The target is DnaJ homolog subfamily C member 24 (isoform X2) from the fish group Percomorphaceae, and the sequence here may be just one domain of it. Its binding site is a largely helical surface, where hydrophobic side chains lie among charged ones, together with neighboring loop residues.

Target sequence: MCEAAEQDLYAVLGASPSDTVQQLRHRYQRLALQYHPDRLGGQCSSEAESGVKKFLEVDAAWRILSDQNTRRQYDLQRRATSAGLASRLHSLSGGHDLEPR

The starting design is a minibinder of 87 residues: SSASEEEAEELAKEVEGLAERAEAHIDDDDEDDEIARKFVKWAKELIDIYREVRKNPDDEDNRRRLKLIRKMLRAFRRILQDILDQQ

The binder meets the site with its second and third helices. Helix 2 lies along target residues Q29 to L40, while helix 3 covers the target's E49, V52, F55, L56 and D59 and reaches back to its Y28. Every structure and outcome below is computed rather than measured, so treat each as plausible but untested. Each mutant is made from, and compared with, the best design so far, which we call the template.

## Mutant 1: F39E and K71S

What is the verdict on F39E with K71S: tighter, looser or the same binding?

Prediction: Looser. On helix 2, the binder's F39 rests against target Q29, A32 and L33, whereas glutamate only grazes target Y28. On helix 3, serine keeps K71's contact with target L56. Hydrogen bonds from binder E45 and R65 also disappear. Losing the aromatic ring is a likely cause, though this pair alone cannot separate the changes. Neither is kept.

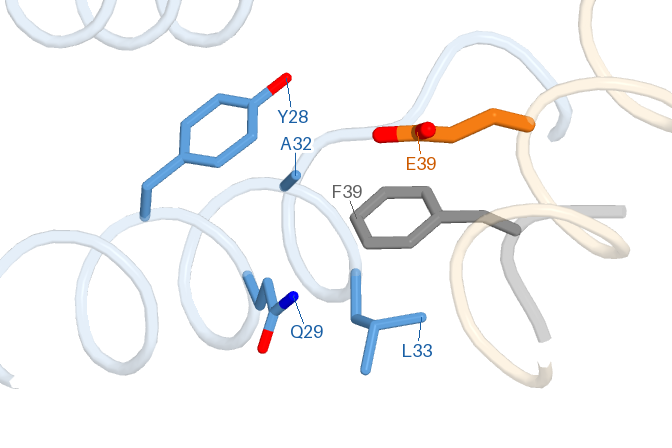
F39E beside target Y28, Q29, A32 and L33, with the old side chain in gray, the new one in orange and target residues in blue. Throughout, dashed lines are the polar contacts of just the one model drawn; the discussion ignores those that don't recur across predictions.

## Mutant 2: R65M and L68R

How do R65M and L68R alter the interaction between binder and target?

Prediction: It is greatly diminished, and the template stays. In helix 3 of the template, R65 hydrogen-bonds to the backbone of target L40 and G42, and L68 sits against target E49 and V52. The mutant cannot be placed reliably on the target. Methionine cannot donate those hydrogen bonds, and arginine puts a charge beside a valine, so either change could be responsible.

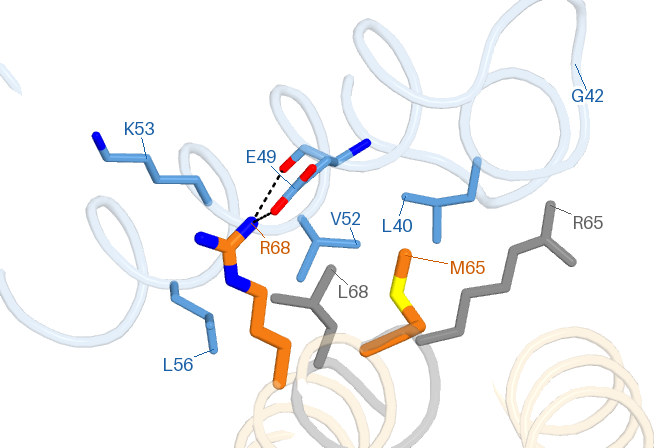
L68R and R65M with target L40, G42, E49, V52, K53 and L56.

## Mutant 3: F76Y

Weaker or stronger: the binder with F76Y?

Prediction: Stronger. This helix 3 ring leans on target F55 with or without the added hydroxyl, and elsewhere binder R65 settles against target G42. Tyrosine preserves the aromatic pairing, but no new hydrogen bond appears, so the contacts do not fully explain the gain. F76Y joins the template.

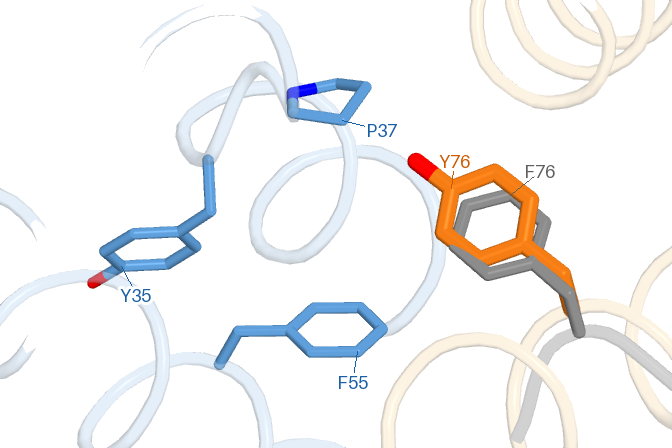
F76Y near target Y35, P37 and F55.

## Mutant 4: L46A and L68Q

Is the mutant with L46A and L68Q going to bind the target worse?

Prediction: Yes, worse. Binder L46, on helix 2, covers target P37, which alanine hardly reaches. Glutamine at 68 keeps leucine's contacts with target L40 and V52 but lets go of E49. Although the binder gains contacts at I69 and D82, its M72 parts from target V52 and its Y76 from target F55. Poorer hydrophobic packing probably explains the result, and both leucines stay.

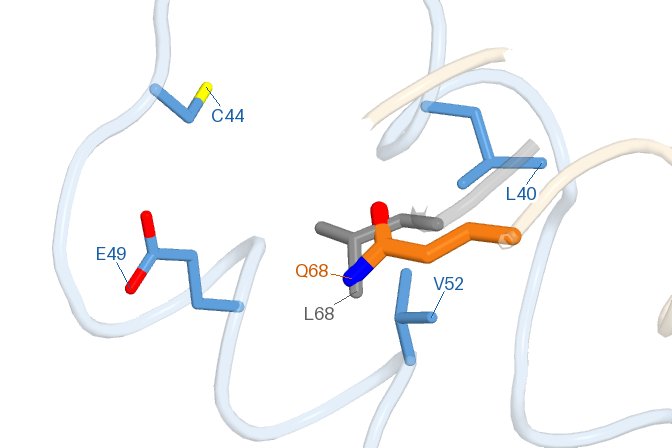
L68Q among target L40, C44, E49 and V52.

## Mutant 5: D61E

Does D61E make binding tighter, looser or the same?

Prediction: Looser. Near the start of helix 3, binder D61 skims target loop residues Q43 and C44. Glutamate, with the same charge on a longer arm, brushes only C44, and binder R65 loses its packing against target G42. The shorter side chain may fit this loop better, though such faint contacts are thin evidence. D61 stays.

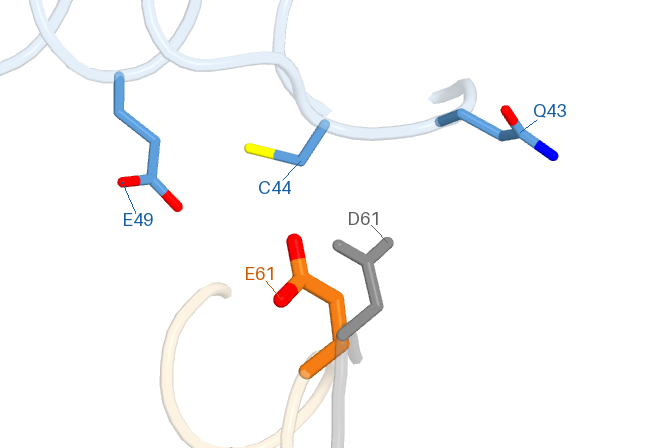
D61E alongside target Q43, C44 and E49.

## Mutant 6: I69D and A75R

What do I69D and A75R do to the interaction?

Prediction: They weaken it severely. Both positions are on helix 3, where I69 lightly touches target L40 and A75 nestles against target F55. The mutant has no dependable bound arrangement to inspect. Putting charges beside these two hydrophobic residues is plausibly costly, but the blame cannot be divided. Both changes are dropped.

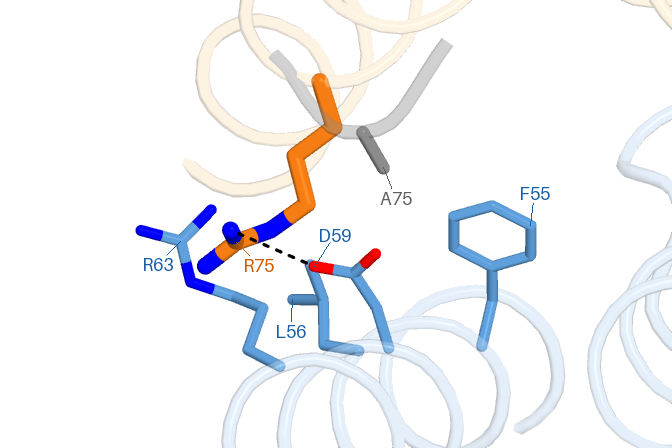
A75R with target F55, L56, D59 and R63.

## Mutant 7: W42H and E60P

Is the binder weaker or stronger with W42H and E60P?

Prediction: Stronger. Histidine at 42, on helix 2, keeps tryptophan's contacts with target L33, H36 and P37. It also hydrogen-bonds to H36, as W42 does in the starting design but not in the current template. Binder position 60 has no lasting contact with the target as either glutamate or proline. The hydrogen bond may help, and so might a proline stiffening the start of helix 3. Both changes are carried forward.

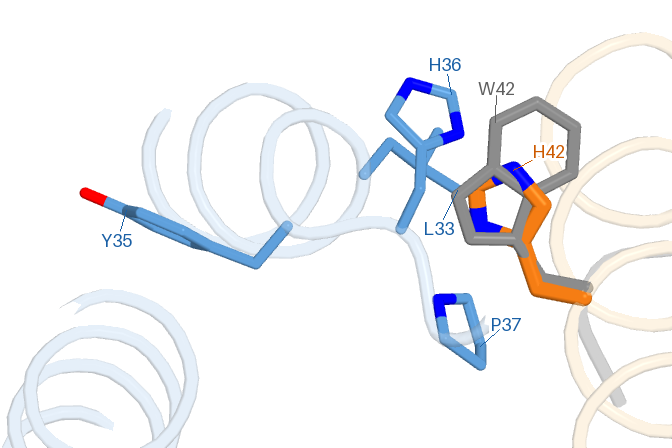
W42H next to target L33, Y35, H36 and P37.

## Mutant 8: I79W

Will the I79W mutant bind the target worse?

Prediction: Yes, worse. Binder I79, late in helix 3, lies against target Y28. Tryptophan keeps that contact and adds a hydrogen bond to it, while binder D61 moves against target C44. These gains do not explain the outcome; perhaps the large ring is awkward to accommodate. The template keeps I79.

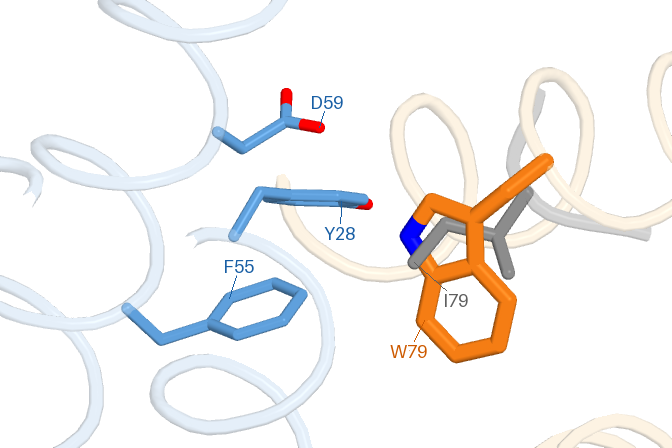
I79W near target Y28, F55 and D59.

## Mutant 9: F39Y and A75E

Tighter, looser or the same: what is the verdict on F39Y with A75E?

Prediction: Much looser. Tyrosine at 39 retains the ring's contacts with target Q29, A32 and L33 and adds a hydrogen bond to the Q29 backbone. At 75, where alanine meets only target F55, glutamate also presses against L56 and D59, bringing two negative charges together. That repulsion is the likelier culprit, although neither change is tested alone. Neither is kept.

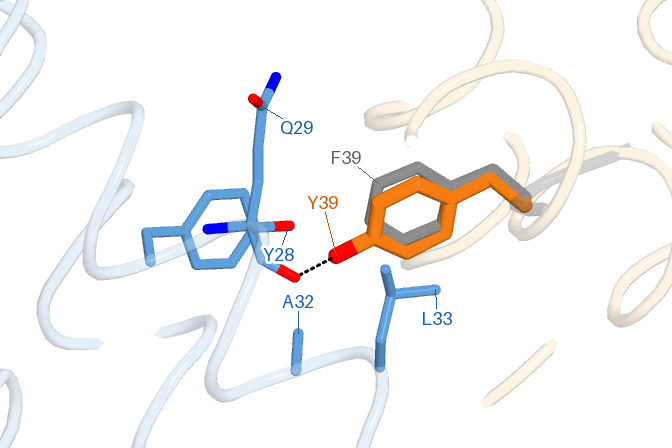
F39Y beside target Y28, Q29, A32 and L33.

## Mutant 10: E45P and I79E

How does the interaction respond to E45P and I79E?

Prediction: It is sharply diminished. In this template, binder E45 only skirts target P37 and D38, and proline just brushes D38. Glutamate at 79 stays against target Y28 and hydrogen-bonds to Q29, while binder I49 loses target G41. Proline may distort helix 2, and a charge may suit the Y28 ring less than isoleucine does. The template is unchanged.

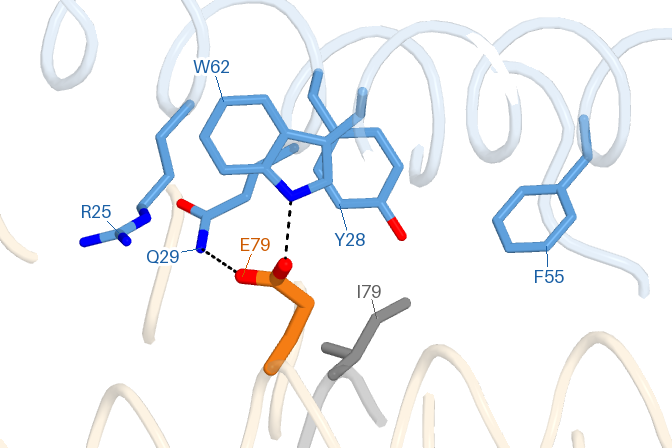
I79E with target R25, Y28, Q29, F55 and W62.

## Mutant 11: F39E

Weaker or stronger: the binder with F39E alone?

Prediction: Weaker. The binder's phenylalanine fits against target Q29, A32 and L33, while glutamate makes only glancing contact with Q29 and L33. With K71 left untouched, we see that this change is enough to lower predicted binding, probably because a carboxylate is a poor cover for alanine and leucine. F39 stays.

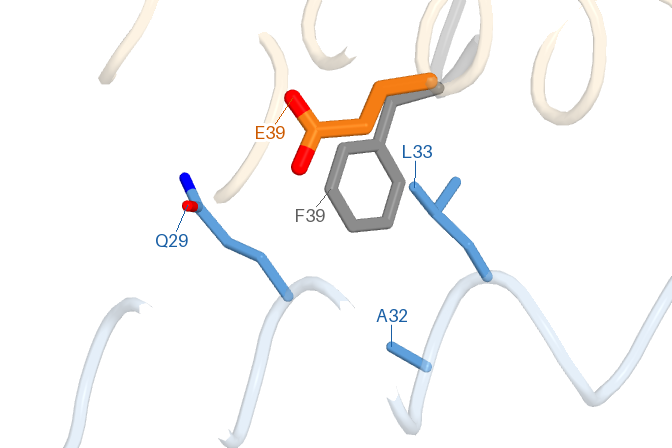
F39E facing target Q29, A32 and L33.

## Mutant 12: Y76P

Is Y76P going to make the binder worse at holding its target?

Prediction: Yes, far worse. The template's Y76 rests on target F55, but with proline no trustworthy complex emerges. Proline removes both the aromatic ring and a backbone hydrogen-bond donor, so it may disrupt helix 3 as well as the local contact. Y76 stays.

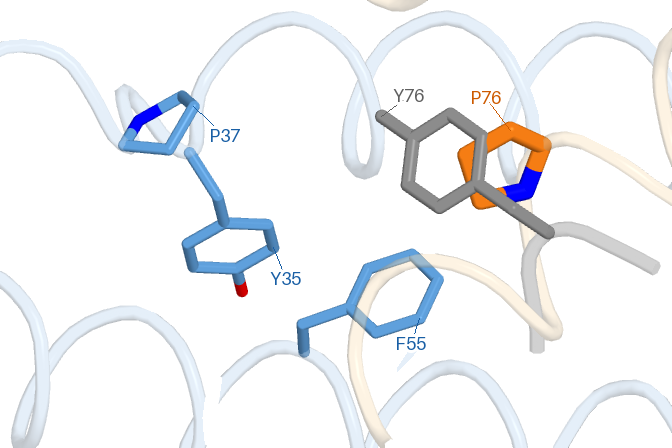
Y76P near target Y35, P37 and F55.

## Mutant 13: A75V

Is binding tighter, looser or the same with A75V?

Prediction: Tighter. Valine keeps alanine's contact with target F55 and extends to target D59. A slightly larger nonpolar side chain seems to fill spare room here. That reading also fits the poor results with the longer, charged arginine and glutamate, though each comes with a second change. A75V enters the template.

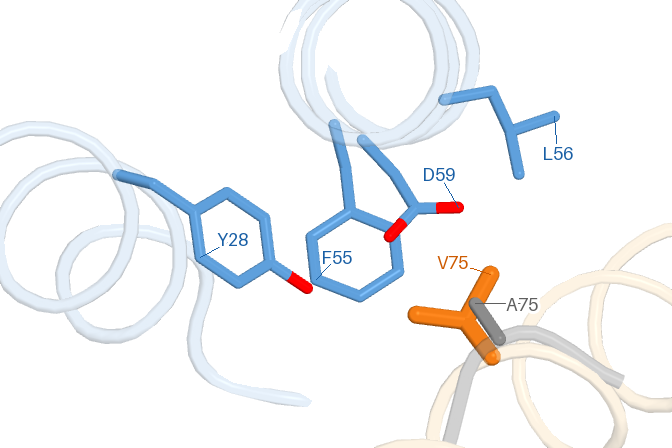
A75V among target Y28, F55, L56 and D59.

## Mutant 14: Q86N

How does Q86N alter the interaction with the target?

Prediction: It leaves it essentially unaltered. Binder Q86, at the end of helix 3, hydrogen-bonds to target R25 in the starting design but has no stable partner in the current template. Asparagine finds none either, which is presumably why the shortening matters little. The change is not adopted.

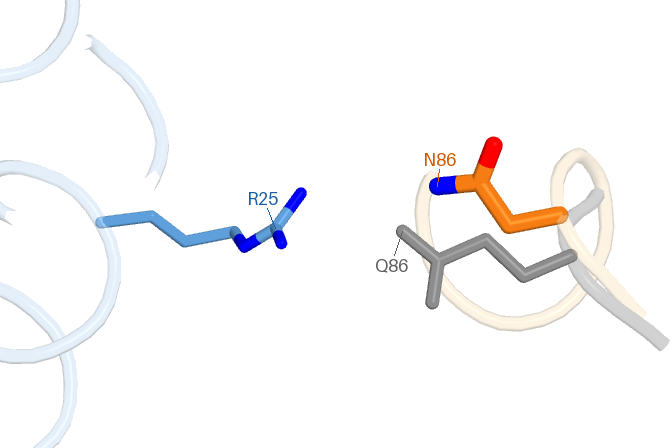
Q86N shown with target R25.

## Mutant 15: I35V and K71A

Do I35V and K71A make the binder weaker or stronger?

Prediction: Neither. Valine on helix 2 still meets target Q29, and alanine on helix 3 still meets target L56. Binder E45 also moves clear of the like charge on target D38, with no evident net benefit. Smaller side chains appear sufficient at both positions, but the template remains as it is.

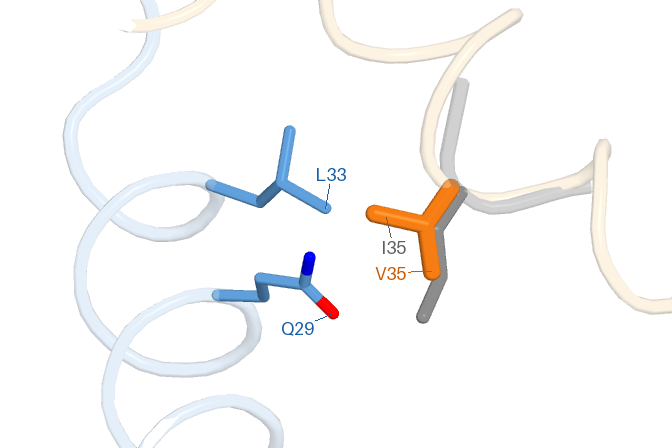
I35V next to target Q29 and L33.

## Mutant 16: E45S

Is the E45S mutant going to bind worse?

Prediction: No, about equally. The template's E45 sits near target D38, another negative charge, and serine replaces that pairing with a hydrogen bond. This looks favorable on paper, so the contacts do not account for the flat result. E45 stays.

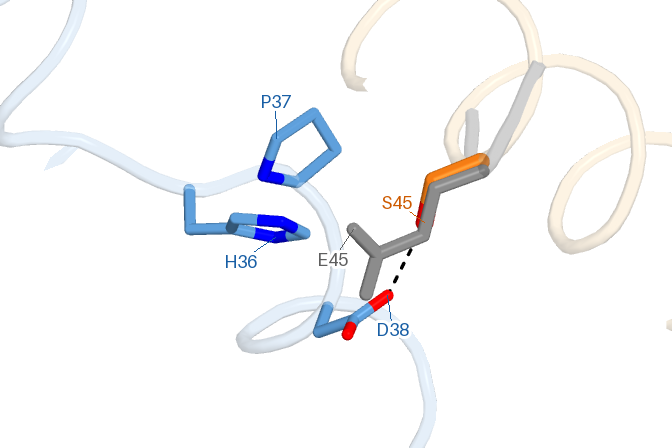
E45S alongside target H36, P37 and D38.

## The resulting design

The best design carries W42H, E60P, A75V and F76Y. It is predicted to bind far better than the starting design, and its interface is modeled with confidence.

Final sequence: SSASEEEAEELAKEVEGLAERAEAHIDDDDEDDEIARKFVKHAKELIDIYREVRKNPDDPDNRRRLKLIRKMLRVYRRILQDILDQQ

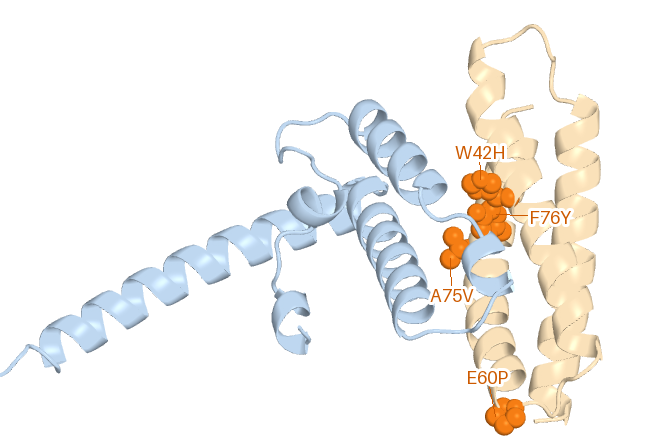
The whole final complex, with the target in pale blue, the binder in pale orange and the side chains that differ from the start as orange spheres.

## What this target wants

On binder helix 2, the predictions favor phenylalanine at 39 over target Q29, A32 and L33, with nonpolar L46 and I49 around target P37. Histidine at 42, tested only alongside P60, offers both packing and a hydrogen bond to target H36.

On helix 3, they favor a hydrophobic cover for target L40, V52 and F55, made of L68, M72, a compact valine at 75 and tyrosine at 76. Polar residues frame it: aspartate at 61 and arginine at 65 hydrogen-bond to the target's loop backbone, while R64 and R78, never varied, form salt bridges with target E49 and D59. Isoleucine is preferred to tryptophan at 79, and binder positions 35, 45, 71 and 86 tolerate valine, serine, alanine and asparagine, respectively.

The predictions argue against glutamate at 39 or 61 and proline at 76. Paired changes also cast suspicion on proline at 45 and on charges at 68, 69, 75 and 79. An added hydrogen bond alone is no assurance of better predicted binding, so start by keeping the target's hydrophobic patches covered with uncharged side chains that fit.